# Substitutions in a minibinder against antitoxin SocA

The target was antitoxin SocA from Caulobacter vibrioides.

Target sequence: MPPLTQDPQSVDARAVANLLLDKAAALDIPISNLALQKLLYFAHGRFLVDKGRPLVNGFFEAWKFGPVHPVVYRCFSANGPKYIINRAIKKDILSGLHIIVSPPRDQDIHEGIERVLLTMGRMSASQLVAVSHASGGPWDVIANGPGTNLGLGLRICDKVIKDRFRFQKVSVSVPPGLGDTLEEAPPS

Starting binder: MSKDLDLSGYSDETIDLIIDFAEDYGKGYDKKEGKEYAEELLENAKNPKQKKRLEKILKELEES

In silico complex, binder last:
């Protein structure tokens, strides 16, 4: 997986999270911190496959209930299980004031976030967890396989995500585990 | 399940976030799953402050 230095628009995960929350609000889709983590993960994986570059900076980790981006999770942890109504902030170096992290303007990112919201944004917490746990997918091979714990926690690196994402039903009309096989062709 | 849980790859800061997540999940999404996760975390936690926090979470989940 090429490093972020080949993406001159190095995108703050908090900025993408704020974009997702803005678009969800426009679509009247309430978003919890758990849903945010899963939706960011799925958008990131689709982006790696479709565009060949990472959507967000930082790393996802394989927690018990699916992938989590710890930086983003921390930003919204004060909400507990409630729907998020705030936005991620940062301290402005020059003024010392806290400001909202500006959403990215990149149209490919906007389209990727819109797609994940329209296809998965209204899924329940257990549906999102179930999809993220798909057998042979990125979470599964890190959490349940021999895994590599190279001092990174249960990090799900971008190479694993890109290589394994094609076999998950992230753009399907039905959730995995409805009694049908999980056979799905990779995106064309 | 508890056999597969390995906290050694996480910092205390990250473990605190994972505890937040277990609490949030148990209180807002699935009480049984959140309780089971908090029990797993308690069995494997080495930090006394984290252990006390997990015990409180488990008591609160049992009372709800």
């Amino acid at each position: 997986m090429p490093p972020l230095t080949q993406d001159p628009q190095s995108v703050d995960a908090r900025a993408v999270a704020n974009l997702l929350l803005d678009k969800a609000a426009a679509l009247d889709i309430p978003i919890s911190n758990l849903a945010l983590q899963k939706l960011l993960y799925f958008a990131h994986g689709r982006f790696l496959v479709d565009k060949g570059r990472p959507l967000v900076n930082g790393f996802f980790e394989a927690w018990k209930f699916g992938p989590v981006h710890p930086v983003v999770y921390r930003c919204f942890s004060a909400n507990g299980p409630k729907y998020i109504i705030n936005r991620a902030i940062k301290k402005d170096i020059l003024s010392g004031l806290h400001i909202i992290v500006s959403p990215p303007r990149d149209q490919d990112i906007h389209e990727g976030i819109e797609r994940v919201l329209l296809t998965m944004g209204r899924m329940s917490a257990s549906q999102l967890v179930a999809v993220s746990h798909a057998s042979g997918g990125p979470w599964d091979v890190i959490a349940n396989g021999p895994g590599t714990n190279l001092g990174l926690g249960l990090r799900i690196c971008d190479k694993v995500i890109k290589d394994r994402f094609r076999f998950q039903k992230v753009s399907v009309s039905v959730p995995p585990g409805l009694g049908d096989t999980l056979e799905e062709a990779p995106p064309s | 399940m508890s056999k597969d849980l390995d906290l050694s790859g996480y910092s205390d800061e990250t473990i605190d976030l994972i505890i937040d997540f277990a609490e949030d999940y148990g209180k807002g999404y699935d009480k049984k799953e959140g309780k089971e996760y908090a029990e797993e975390l308690l069995e494997n936690a080495k930090n006394p402050k984290q252990k006390k926090r997990l015990e409180k979470i488990l008591k609160e989940l049992e009372e709800s």

All structures and outcomes described here were predicted by computation, and none was measured in an experiment.

## Helix 1 and the binder's N-terminus

The first design combined D24Q and Y29I in helix 1. D24 had hydrogen-bonded to target Y73 and rested on G80 and P81, while Y29 had hydrogen-bonded to target S32 and touched L34 and A125. The pair scored below the starting binder, which remained the incumbent. Q24 kept the bond to target Y73, whereas I29 lost the bond to S32, but neither substitution could be blamed alone.

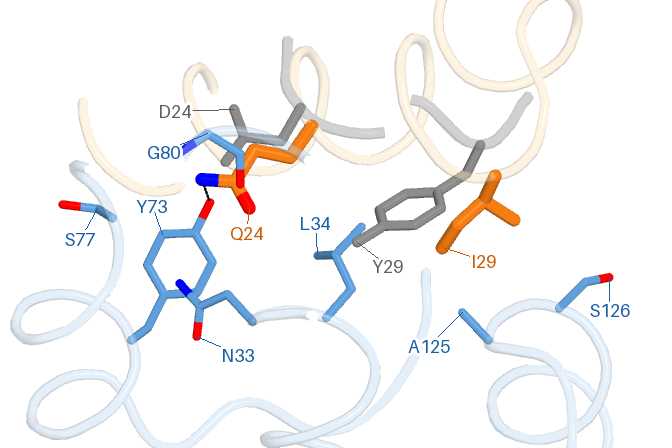
D24Q and Y29I, with old side chains gray, new ones orange and target residues, including L34, Y73 and A125, blue. Each close-up shows one of several predicted models, with close polar atoms joined by dashes; the text follows the consensus of the predictions, so the two can differ.

D24I alone replaced the aspartate that bonded to target Y73. It scored far below the incumbent, and the binder could not be placed reliably. The position may need a polar group, although no dependable contacts were available to confirm this.

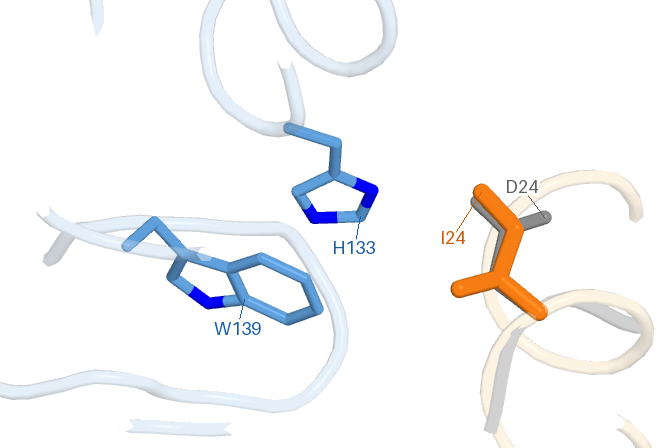
D24I, with the old binder overlaid on the new pose, beside target H133 and W139.

F21E put a glutamate where a ring had nestled among target L34, W63, F65, V68 and Y73. The substitution was expected to help, and this design became the incumbent. E21 still lay against target W63 and F65, and added a hydrogen bond to the F65 backbone and a backbone-mediated one with Y73. Satisfying the backbone of the target loop probably outweighed the lost nonpolar contact.

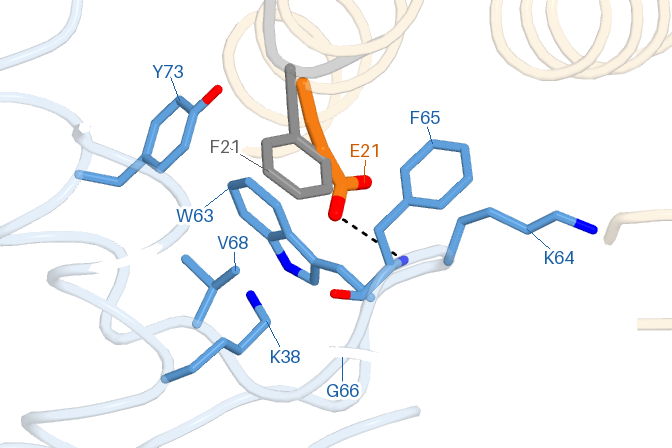
F21E among target W63, K64, F65 and Y73.

Y29M removed the tyrosine that bonded to target S32 and touched L34 and A125. The design scored level with the incumbent and was set aside. M29 kept the nonpolar contacts without the hydrogen bond, suggesting that the bond contributed little.

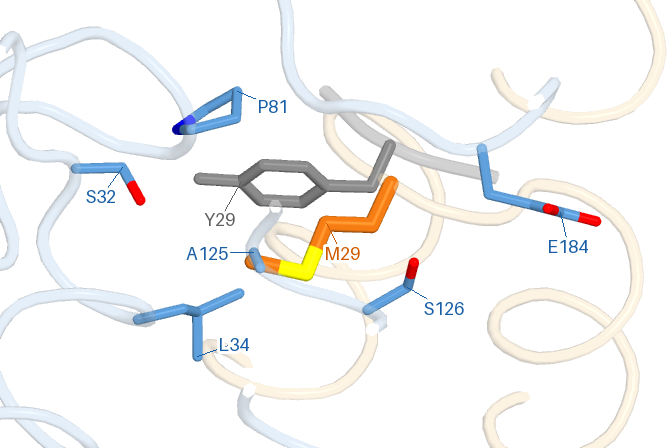
Y29M near target S32, L34 and A125.

M1T changed the binder's first residue, which had no consistent target partner. No real effect was predicted, so M1 stayed. T1 only grazed target K64, W139 and N144, as might be expected of a loose chain end.

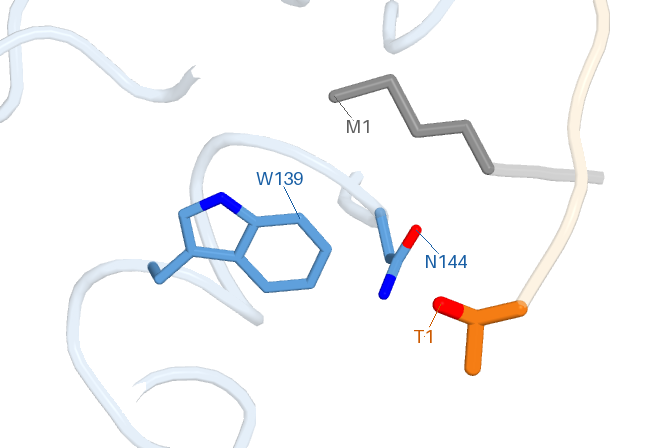
M1T, with the old binder overlaid on the new pose, near target W139 and N144.

E21Y replaced the glutamate that lay on target W63 and F65 and bonded to the F65 backbone. It scored about even with the incumbent, and E21 was retained. Y21 recovered the contacts of the original phenylalanine while also bonding to the target F65 backbone. That bond, available to glutamate and tyrosine but not phenylalanine, seemed more important than charge.

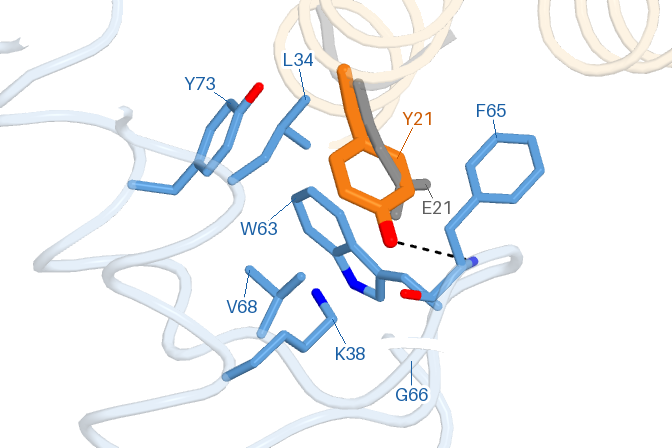
E21Y among target L34, W63, F65 and Y73.

## Around target W63 and L152

I18H exchanged a helix 1 isoleucine that had leaned on target W63. Scoring above the incumbent, it was carried forward with F21E. H18 hydrogen-bonded to target W63 and touched both W63 and L152. Binder L5 and L7 also settled onto target L152, and binder D6 paired backbone to backbone with target L150. The polar ring plausibly helped bring these patches together.

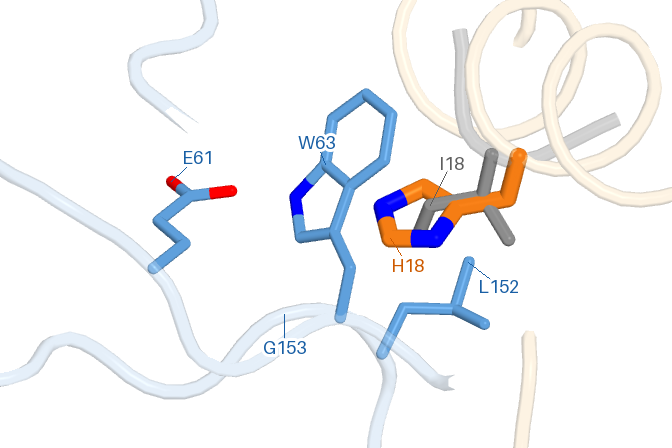
I18H beside target E61, W63 and L152.

E13D and L17F came together. E13 had formed a salt bridge with target R74, and L17 had touched target W63 and R74. The pair was expected neither to help nor to hurt, and was dropped. The shorter D13 lost the bridge while F17 additionally reached target Y73, so the effects were perhaps small or offsetting.

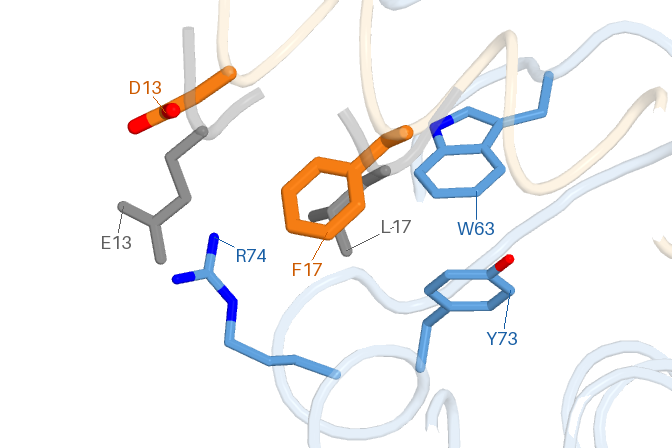
E13D and L17F with target W63, Y73 and R74.

H18M replaced the histidine that bonded to target W63 and touched L152. This was expected to hurt badly, and H18 stayed. M18 found no lasting contact, the binder shifted, and its L5, D6 and L7 lost their contacts with target L150 and L152. Since isoleucine had also done less well, the site appeared to favor histidine's flat, polar ring over a purely nonpolar chain.

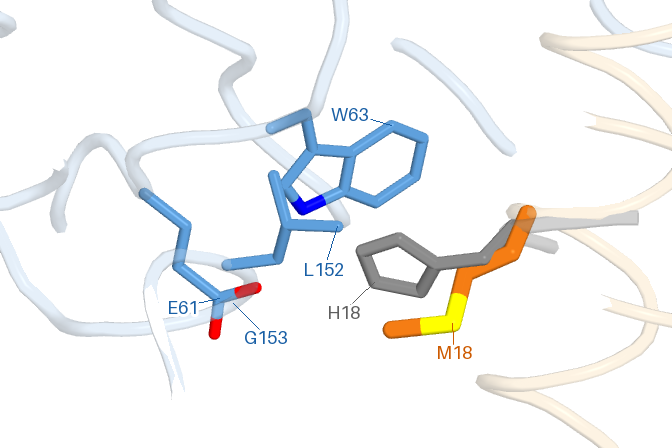
H18M beside target W63, L152 and G153.

## The N-terminal loop and the face of helix 1

D4W enlarged a loop residue that had only brushed target L150. The result was a tie, leaving the incumbent in place. W4 lay against target K64 and L150, but binder E13 lost its salt bridge to target R74. Extra contact from this loop apparently brought no net benefit.

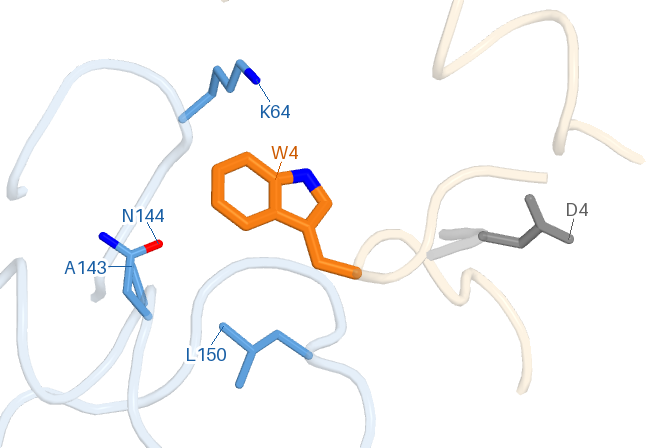
D4W, with the old binder overlaid on the new pose, near target K64 and L150.

Y25W widened a helix 1 ring that had rested on target L34 and F65. It scored on a par with the incumbent and was not kept. W25 also reached target A125, S126 and V129, while binder D6 and E13 lost their bonds to the target. There seemed to be room for a larger ring but no reward.

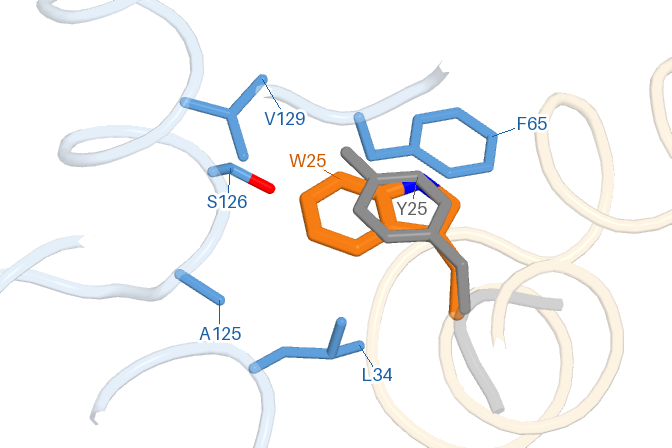
Y25W among target L34, F65, S126 and V129.

L5E placed a charge where leucine had touched target G151 and L152. The prediction hardly moved, and L5 remained. E5 had no regular partner, but binder D4 met target N149 and binder L7 met target L150, so the loop may have compensated by rearranging.

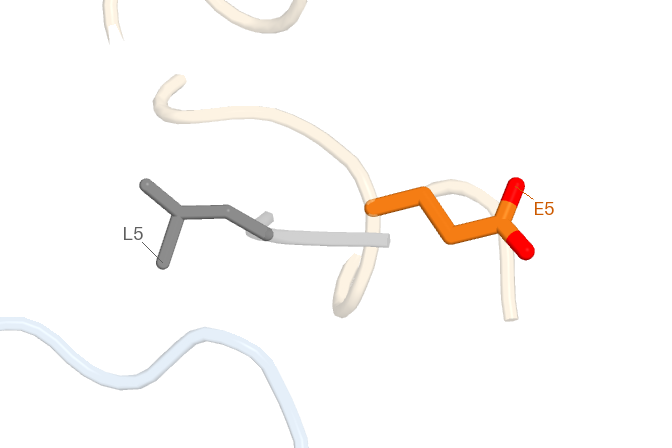
L5E, with the old binder overlaid on the new pose and no target residue near enough to draw.

L7Y changed another leucine lying on target L152. This too scored alongside the incumbent and was passed over. Y7 kept that contact, suggesting that either side chain could cover the target leucine.

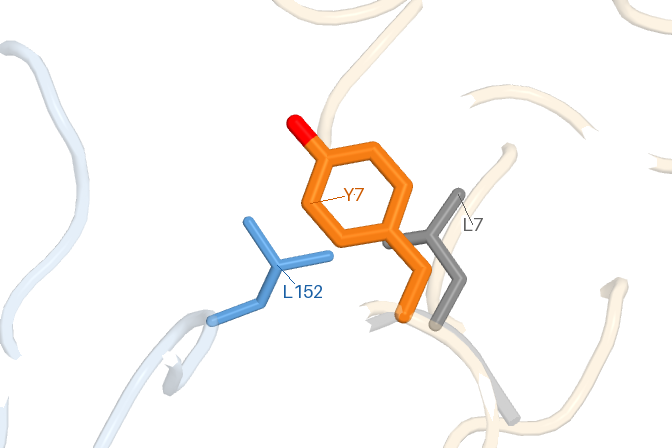
L7Y next to target L152.

Y10F was paired with I15W. Y10 had touched target G151 and L152 and bonded to the L152 backbone, while I15 had just skimmed L152. Together they were expected to make little difference, and neither was adopted. The pose shifted, F10 moved onto target L154, and W15 made no persistent contact. The contacts did not explain why this rearrangement was tolerated.

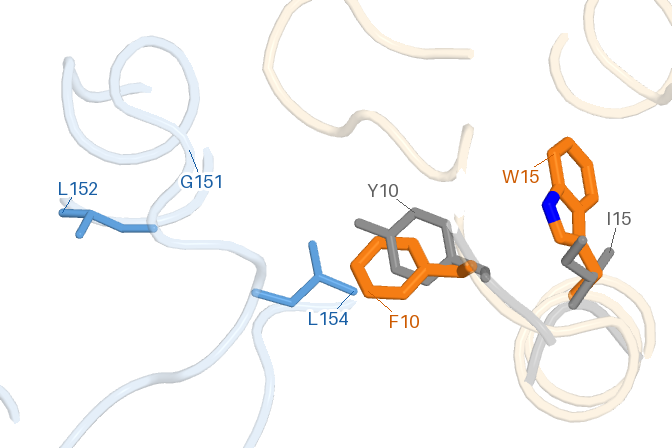
Y10F and I15W with target G151, L152 and L154.

E21F and Y25F removed polar groups from helix 1. E21 had bonded to the backbone of target K64 and F65, and Y25 had touched target L34 and F65. The design scored below the incumbent and was discarded. F21 regained its broad nonpolar contacts without those bonds, and F25 touched only target F65. This fitted a preference for hydrogen bonding at position 21, although Y25F could have contributed.

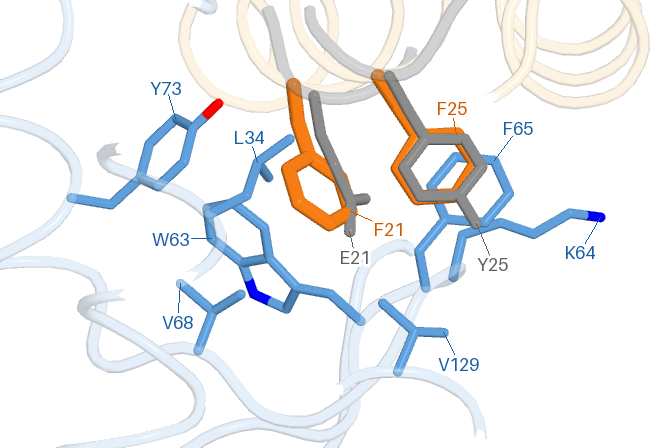
E21F and Y25F among target L34, W63, K64 and F65.

L17Y introduced a ring where leucine had met target W63 and R74. It scored much like the incumbent, which stood. Y17 added contact with target Y73, as F17 had, and the binder's loop again lost contacts with target L150 and L152, possibly cancelling any gain.

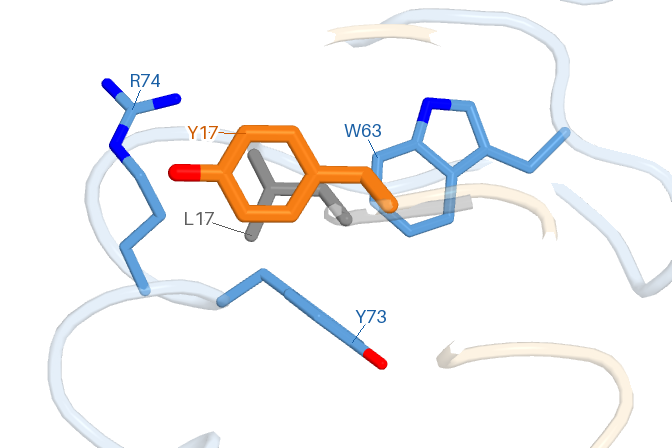
L17Y with target W63, Y73 and R74.

## Helix 3 and the edges of the interface

L54A shortened a helix 3 leucine that had no sustained contact with the target. It was expected to hurt and was not carried forward. A54 was equally uninvolved, yet binder D6, L7 and Y10 lost contacts along target L150 to L152. The leucine may have supported the binder's own fold, and through it the interface.

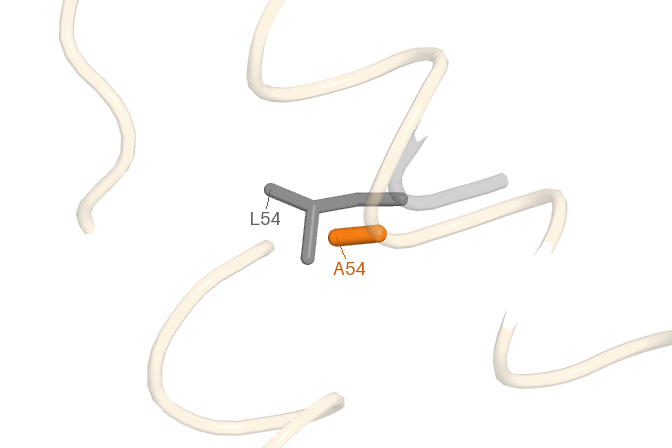
L54A, with no target residue near enough to draw.

K3R swapped a loop lysine that had touched target L150. The two designs scored alike, so K3 stayed. R3 had no stable partner and binder S2 met target L150 instead, again suggesting an adaptable chain end.

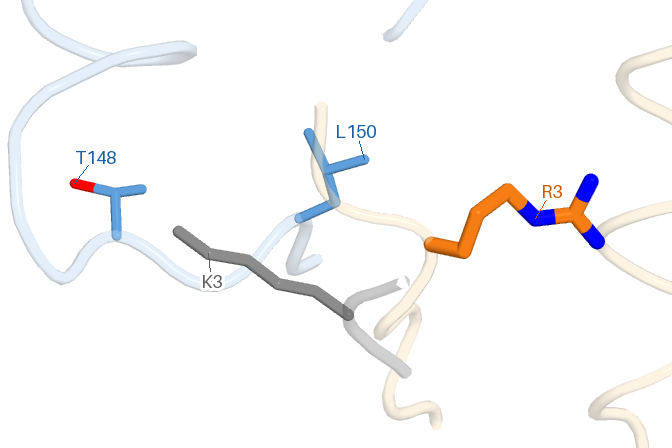
K3R near target T148 and L150.

Y29E was combined with Y37F. Y29 had bonded to target S32 and touched L34 and A125, while Y37, in helix 2, had rested on target K64 and F65. The pair scored slightly above the incumbent and replaced it. E29 hydrogen-bonded to both the side chain and backbone of target S126, and F37 kept the tyrosine's contacts. A carboxylate suits the start of a helix, where S126 sat, which might explain the small gain, but neither substitution was tried alone.

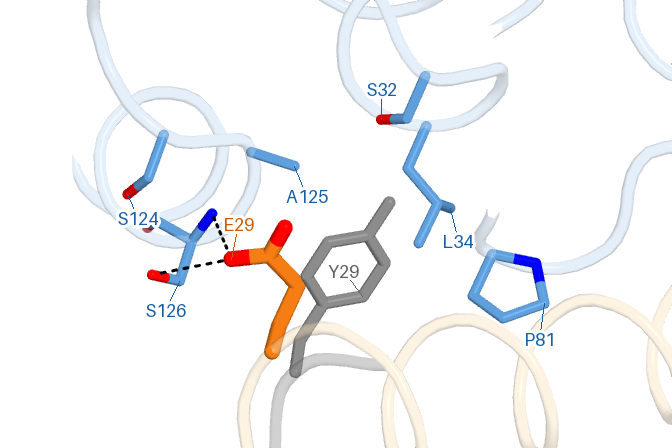
Y29E near target S124, A125 and S126.

## What SocA wants from a binder

The best design overall carried I18H, F21E, Y29E and Y37F. It scored far above the start, and its interface was predicted with confidence.

Final binder: MSKDLDLSGYSDETIDLHIDEAEDYGKGEDKKEGKEFAEELLENAKNPKQKKRLEKILKELEES

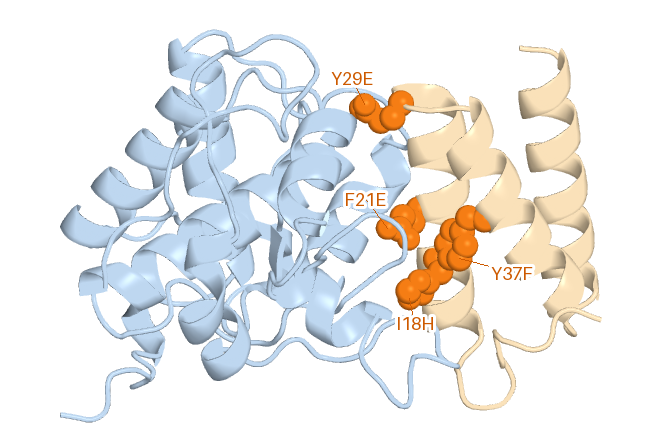
The final complex, with the target pale blue, the binder pale orange and side chains that differ from the start as orange spheres.

The predictions favored a helix laid across target W63, F65 and Y73, with well-placed polar groups amid the nonpolar contact. Binder position 21 did best with a side chain able to bond to the target F65 backbone, either glutamate or tyrosine. Position 18 favored histidine between target W63 and L152, although its hydrogen bond to W63 was absent from the final model, so shape may matter as much. Aspartate remained the preferred residue at 24, beside target Y73. Glutamate at 29, facing target S126, gave a slight edge together with phenylalanine at 37.

Around this center, binder positions 17 and 25 accepted larger rings without benefit, and helix 2 covered target K64 and F65, with binder E40 forming a salt bridge to K64. The N-terminal loop lay along target L150 to L152 but tolerated varied substitutions. The predictions argued most strongly against methionine at 18 and isoleucine at 24, and also against phenylalanine at 21 and trimming binder L54 to alanine.